# Design review: a minibinder against a KilA-N domain-containing protein

The target was a KilA-N domain-containing protein from Nostocales, possibly a single domain of it. Its site was largely helical, with basic side chains next to a more nonpolar stretch.

Target sequence: MSQIEHFNKLLQDTRRDDGYVNATELCKHFGYRLDKWKRLPKTKARSEALKRTEPNTEPWIVERVGKTWVTWLHPIMAVHLFSHLDRGFAMHVAGIAFRCMTADPTLGADIASRQETTEGLDIISKALQDL

Starting binder, a helical design of 94 residues: SEEENKKEFVEKALEFDDKALVVYALAYVKVVKLGKDISKVDALLERIQKLQEEVDEYDESGDYKSGKSKEEMIKKIKEADKLLEELFEMLKNQ

Co-folded model of the target and the binder:
Amino acid sequence: MSQIEHFNKLLQDTRRDDGYVNATELCKHFGYRLDKWKRLPKTKARSEALKRTEPNTEPWIVERVGKTWVTWLHPIMAVHLFSHLDRGFAMHVAGIAFRCMTADPTLGADIASRQETTEGLDIISKALQDL
Amino acid sequence: SEEENKKEFVEKALEFDDKALVVYALAYVKVVKLGKDISKVDALLERIQKLQEEVDEYDESGDYKSGKSKEEMIKKIKEADKLLEELFEMLKNQ
Repeated sequence: MSQIEHFNKLLQDTRRDDGYVNATELCKHFGYRLDKWKRLPKTKARSEALKRTEPNTEPWIVERVGKTWVTWLHPIMAVHLFSHLDRGFAMHVAGIAFRCMTADPTLGADIASRQETTEGLDIISKALQDL
Repeated sequence: SEEENKKEFVEKALEFDDKALVVYALAYVKVVKLGKDISKVDALLERIQKLQEEVDEYDESGDYKSGKSKEEMIKKIKEADKLLEELFEMLKNQ
């Protein structure tokens, strides 16, 4: 499995349906201390800025999942965490955002080729029908 | 003061980080999609990344009581910003 395929799987495995990201699992994967990152001056400033611009949105949510406490990060906060985890991972994620913004059809083909469920394929089929 | 030094550093670091995110995303798209001469891009990225590591270390454990250490770090942020602008101009010409 290529490094790109591992990054994509890592994102899929850590993503919640609302776009929030499992920072606890990501930090575990890269051997990084999430609680240290949360206390950094830059992180505090970004969380405060996010709350000012989106007051109905939490920068992160801490909840218990089974026997484990999980921190879910807002996508904007997560992008900045990625740069502390691995720069290749962070660049990959940023590149996906640009491919979306430029409607790169190879991104769509790549996403479609990774679908393993009928539900996933049906979602893509419906989107194509609206063309 | 220590709090003033921290605030000034954080503001400069955040401004750089926001600009860098956009430029890095553009670099990924241009380099990955074009598959062309990436040696100049890699060299600039390496220099910028080394400066970012110093900034990140200062964010984690810097001596915010020292106005001198803050000024030295802001100077490094300005150096990194100049390199980032060079990278952006290079990517635009693709």

Initially, binder helix 1 ran from target Pro41, Lys42 and Arg46 to Met91 and Phe98, while helix 2 reached target Lys36, Lys42 and Arg87. All structures and binding outcomes here were computed rather than measured. Each variant was built on and compared with the best design so far, called the parent.

## 1. Leu26Trp

Checked in silico, Leu26Trp looked like a wash and was not kept. Leu26, on binder helix 1, had only grazed target Phe98. The variant could not be placed reliably, so any tryptophan contacts were unknown.

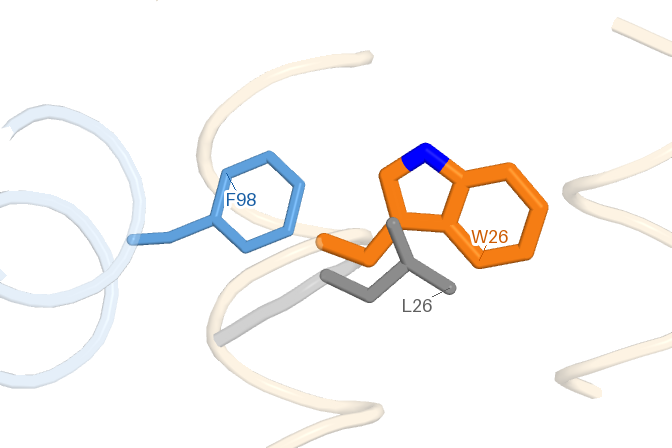
Leu26Trp near target Phe98, with the old side chain gray, the new one orange and the target blue. Each close-up shows one of several predicted models, with close polar atoms joined by dashes; only those that persist from model to model count as bonds in the text.

## 2. Leu14Gly and Asp18Ser

With Leu14Gly and Asp18Ser, predicted affinity sank below the parent's. On binder helix 1, Leu14 had packed against target Lys42 and Arg46, and Asp18 had formed a salt bridge with that arginine. No dependable pose emerged. Lost packing or glycine's tendency to loosen helices may have mattered, but the changes were not separated.

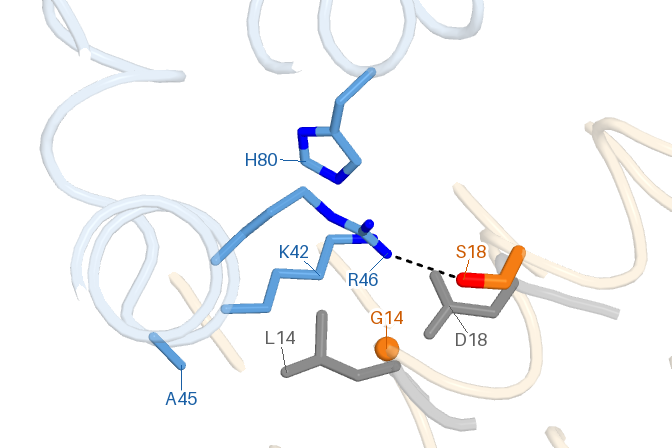
Leu14Gly and Asp18Ser with target Lys42, Ala45, Arg46 and His80.

## 3. Ala25Ile and Gln52Ile

With Ala25Ile and Gln52Ile included, the binder was expected to track the parent closely, and the parent stayed. Binder Ala25 had rested on target Ala94 and Phe98, while binder Gln52 had hydrogen-bonded to target Arg87. The new pose was too uncertain to show whether the isoleucines replaced those contacts.

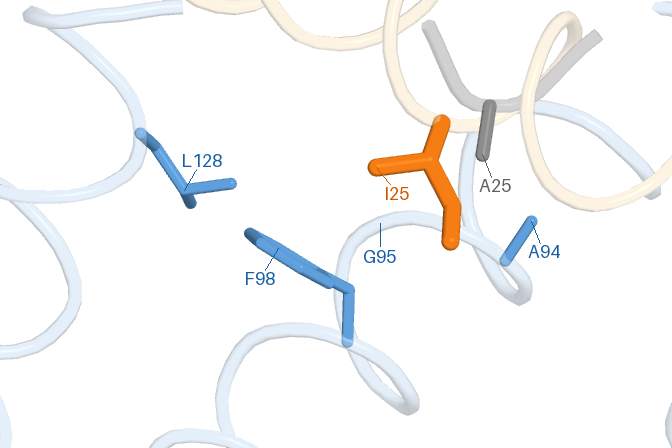
Ala25Ile with target Ala94, Gly95, Phe98 and Leu128.

## 4. Gln49Glu and Asp56Trp

For Gln49Glu with Asp56Trp, the computed effect on binding was unfavorable. On binder helix 2, Gln49 had packed against target Arg87, and Asp56 had salt-bridged target Lys42 and Arg87. A bulky, neutral ring plausibly suited that basic spot poorly, though no reliable pose supported this and Gln49Glu may have contributed.

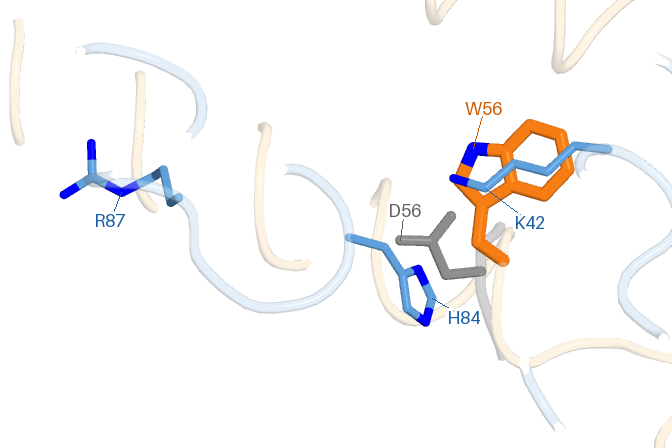
Asp56Trp with target Lys42, His84 and Arg87.

## 5. Tyr28Gly and Tyr64Trp

The Tyr28Gly and Tyr64Trp changes were neutral for predicted binding and were dropped. Binder Tyr28 had lain against target Met91, His92 and Gly95, hydrogen-bonding to the histidine, whereas glycine hardly reached this patch. Binder loop position 64 skimmed target Pro41 with either ring. The result suggested that Tyr28's contacts were dispensable.

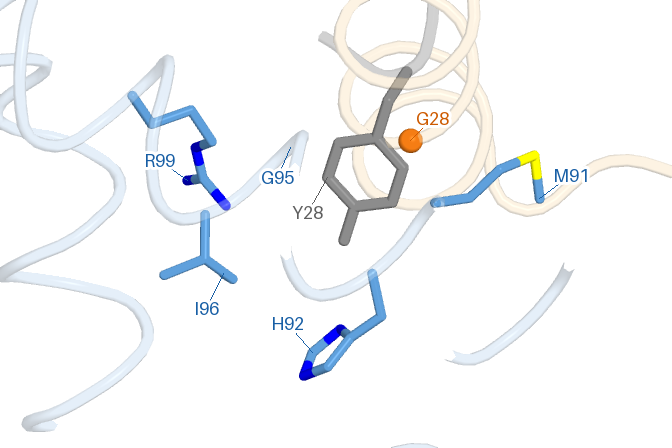
Tyr28Gly with target Met91, His92, Gly95, Ile96 and Arg99.

## 6. Asp17Arg

In silico, Asp17Arg looked like a downgrade. Asp17, on binder helix 1, had formed a salt bridge with target Lys42. The variant had no trustworthy pose, but reversing the charge probably turned attraction into repulsion.

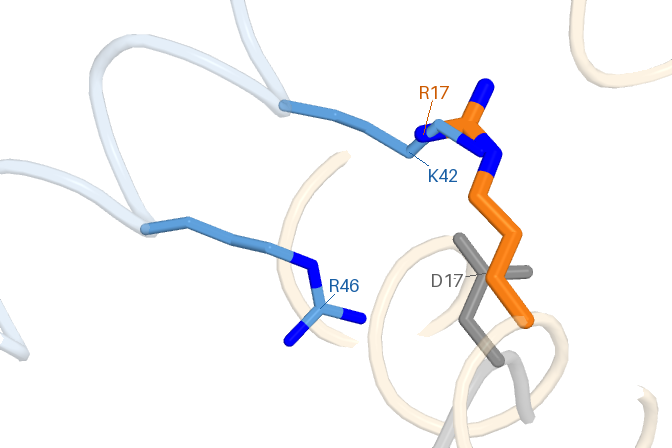
Asp17Arg laid onto the parent's pose, with target Lys42 and Arg46.

## 7. Asp18Leu, Gln52Phe and Asp59Ile

The modelled affinity of the Asp18Leu, Gln52Phe and Asp59Ile variant fell below the parent's. The original side chains had made polar contacts with target Arg46, Arg87 and the Lys42 backbone, respectively. Nonpolar replacements could not supply such bonds, but the pose was uncertain and no single change could be blamed.

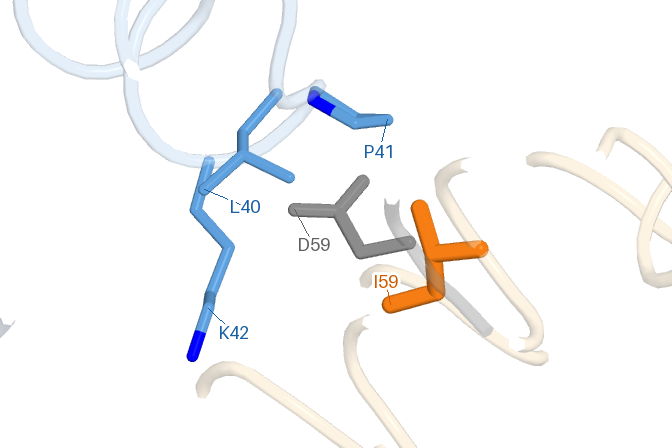
Asp59Ile with target Leu40, Pro41 and Lys42.

## 8. Asp18Tyr

Carrying Asp18Tyr, the binder was predicted to match the parent, which was retained. The salt bridge to target Arg46 disappeared, and tyrosine found no lasting partner. Packing elsewhere on target Val79 and Met91 also lapsed. The bridge therefore seemed nonessential, pointing toward the accompanying changes as the trouble in variants 2 and 7.

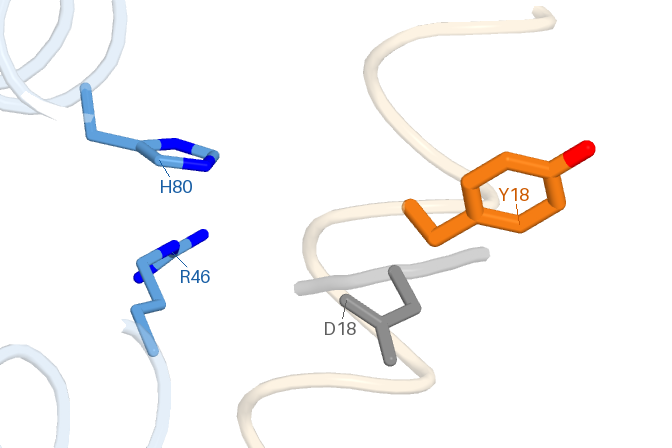
Asp18Tyr with target Arg46 and His80.

## 9. Leu44Ala and Glu57Asp

Leu44Ala with Glu57Asp had a favorable computed effect on binding, and this variant became the parent. Neither helix 2 residue had held a steady target contact. Ala44 still had none, but the shorter Asp57 formed a salt bridge with target Lys36.

The pose shifted: binder Asp17 gained a hydrogen bond to target His84 and binder Tyr24 met target Ala90, while binder Tyr28 lost its bond to target His92. The new bridge was a plausible cause, although neither change was tested alone.

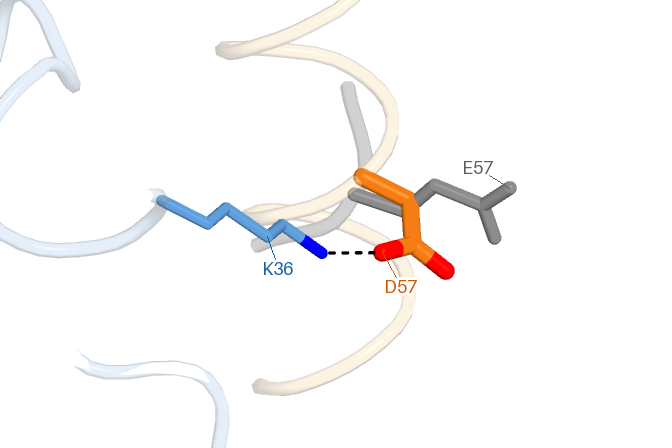
Glu57Asp with target Lys36, the old binder laid onto the new pose.

## 10. Glu2Asp

The Glu2Asp change left predicted binding about the same and was not adopted. Neither acid, near the binder's N-terminus, engaged the target consistently.

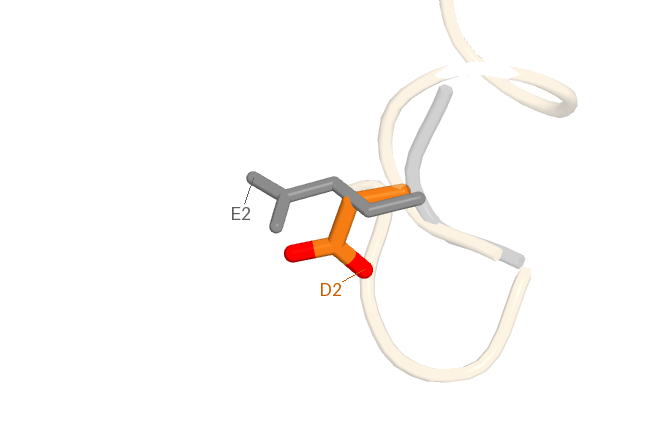
Glu2Asp, with no target residue close enough to draw.

## 11. Val22Thr and Glu85Ile

When modelled, Val22Thr with Glu85Ile looked like a draw, so the parent stood. Neither original residue had a persistent target contact. Binder Thr22 just brushed target Leu128, and Ile85 on helix 3 found no partner. New packing of binder Tyr24 on target Ser83 brought no evident benefit.

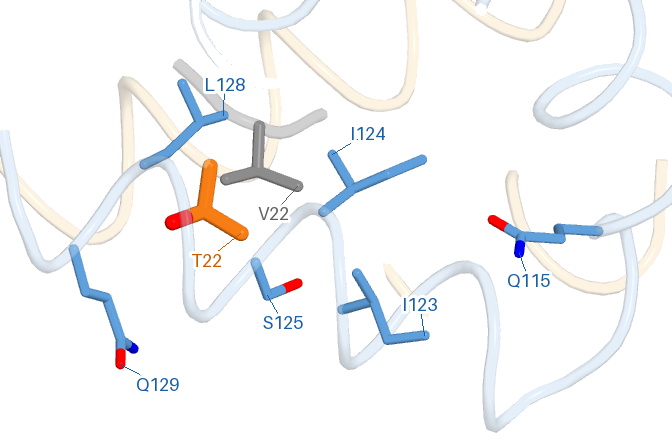
Val22Thr with target Gln115, Ile123, Ile124, Ser125, Leu128 and Gln129.

## 12. Glu72Phe

The Glu72Phe variant's predicted affinity rose above the parent's, and the change was carried forward. Neither side chain at this helix 3 position made stable contact with the target. Elsewhere, binder Tyr24 packed against target Ser83 and hydrogen-bonded to its backbone, and binder Asp17 traded its bond to target His84 for packing on Lys42. Packing on target Ala94 and Met91 was also reduced. The benefit was presumably indirect, as the contacts did not clearly explain it.

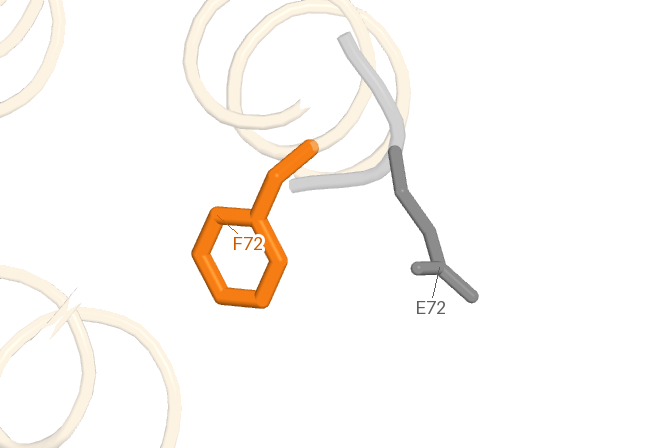
Glu72Phe, the old binder laid onto the new pose, with no target residue near enough to draw.

## 13. Asp17Asn and Glu46Leu

With Asp17Asn and Glu46Leu, the binder was expected to underperform the parent by a wide margin. Binder Asn17 lost the salt bridge and packing with target Lys42, while position 46 lay against target Arg87 before and after. Binder Tyr24 also came away from target Ser83. Together with Asp17Arg, this suggested a need for negative charge at position 17, though Glu46Leu also removed an acid beside a basic residue.

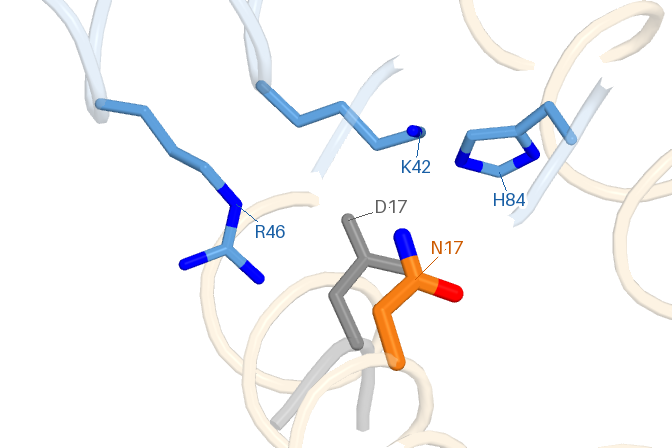
Asp17Asn with target Lys42, Arg46 and His84.

## 14. Lys30Leu, Val32Glu and Phe88Met

The predicted effect of Lys30Leu, Val32Glu and Phe88Met was favorable, and all three entered the parent. None of these binder positions had contacted the target steadily. Afterward, Met88 on helix 3 packed against target Ile123, Glu32 lightly touched target Ile4, and Leu30 remained unengaged. Flexible methionine may have reached a nonpolar surface that the rigid ring missed, but its contribution was not isolated.

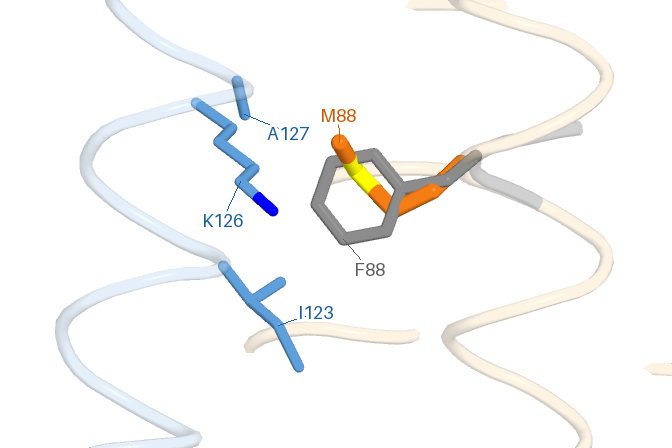
Phe88Met with target Ile123, Lys126 and Ala127, the old binder laid onto the new pose.

## 15. Gln49Thr

The Gln49Thr change hurt predicted binding badly. In this parent, binder Gln49 made only glancing contact with target His84, Asp86 and Arg87, and threonine kept just the last. The pose moved, and packing of binder Val29 on target Phe98 and binder Asp59 on target Lys42 was lost. The faint local contacts hardly explained so large a drop; β-branched threonine may have disturbed helix 2.

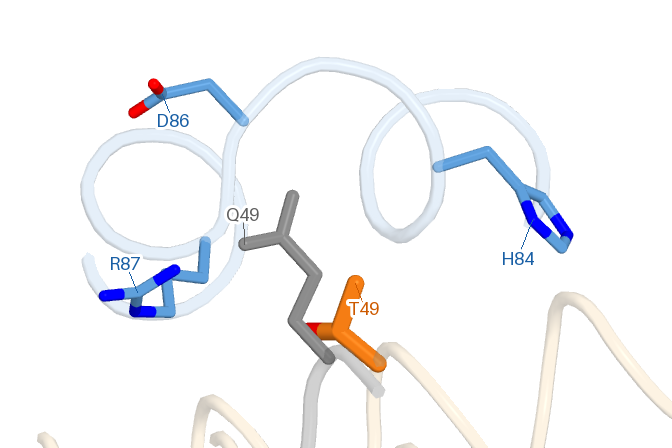
Gln49Thr with target His84, Asp86 and Arg87.

## 16. Asp59Phe

Checked computationally, Asp59Phe looked like a severe downgrade. Binder Asp59 had nestled against target Leu40, Pro41 and Lys42 and hydrogen-bonded to the Lys42 backbone. Phenylalanine kept only the proline contact. The pose shifted, and binder Lys6, Val10 and Ala13 lost packing in the same region. The small carboxylate had probably anchored this end of the interface.

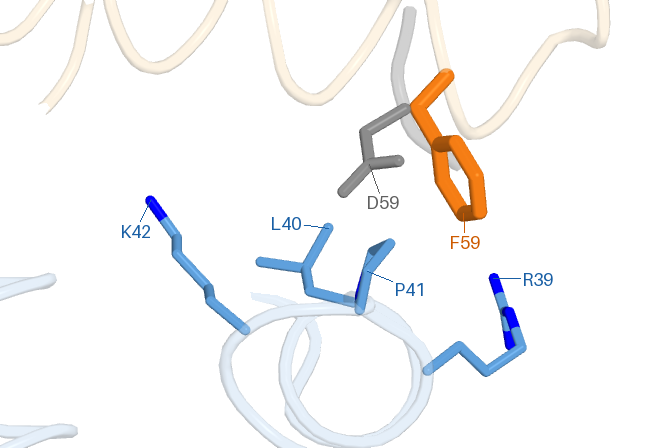
Asp59Phe with target Arg39, Leu40, Pro41 and Lys42.

## The best design and what the target favored

Variant 14 was best overall, combining Lys30Leu, Val32Glu, Leu44Ala, Glu57Asp, Glu72Phe and Phe88Met. Its predicted binding was far better than the starting design's, and its interface was modelled with confidence.

Final sequence: SEEENKKEFVEKALEFDDKALVVYALAYVLVEKLGKDISKVDAALERIQKLQEEVDDYDESGDYKSGKSKEFMIKKIKEADKLLEELMEMLKNQ

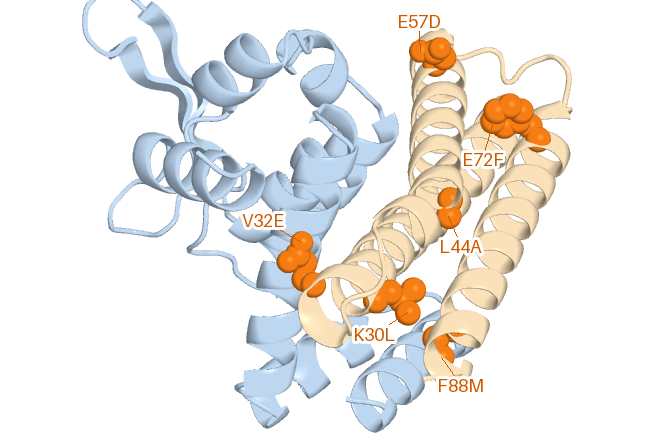
The final complex, with the target pale blue, the binder pale orange and side chains that differ from the start as orange spheres.

The predictions favored acidic binder residues facing the target's basic patch. The evidence was strongest for Asp17 and Asp59, which held the side chain and backbone of target Lys42, respectively. Combined changes gave weaker support to binder Asp56 at that lysine, Asp57 at target Lys36, and nonpolar packing by Leu14 on target Lys42 and Arg46 and by Met88 on target Ile123. Binder Gln49 and Phe72 were preferred despite little or no direct contact, whereas positions 18 and 28 tolerated losing theirs.

The modelled results argued against neutralizing or reversing the charge at binder position 17, putting threonine at 49 or a bulky hydrophobe at 59, and, less certainly, using tryptophan at 56 or glycine at 14.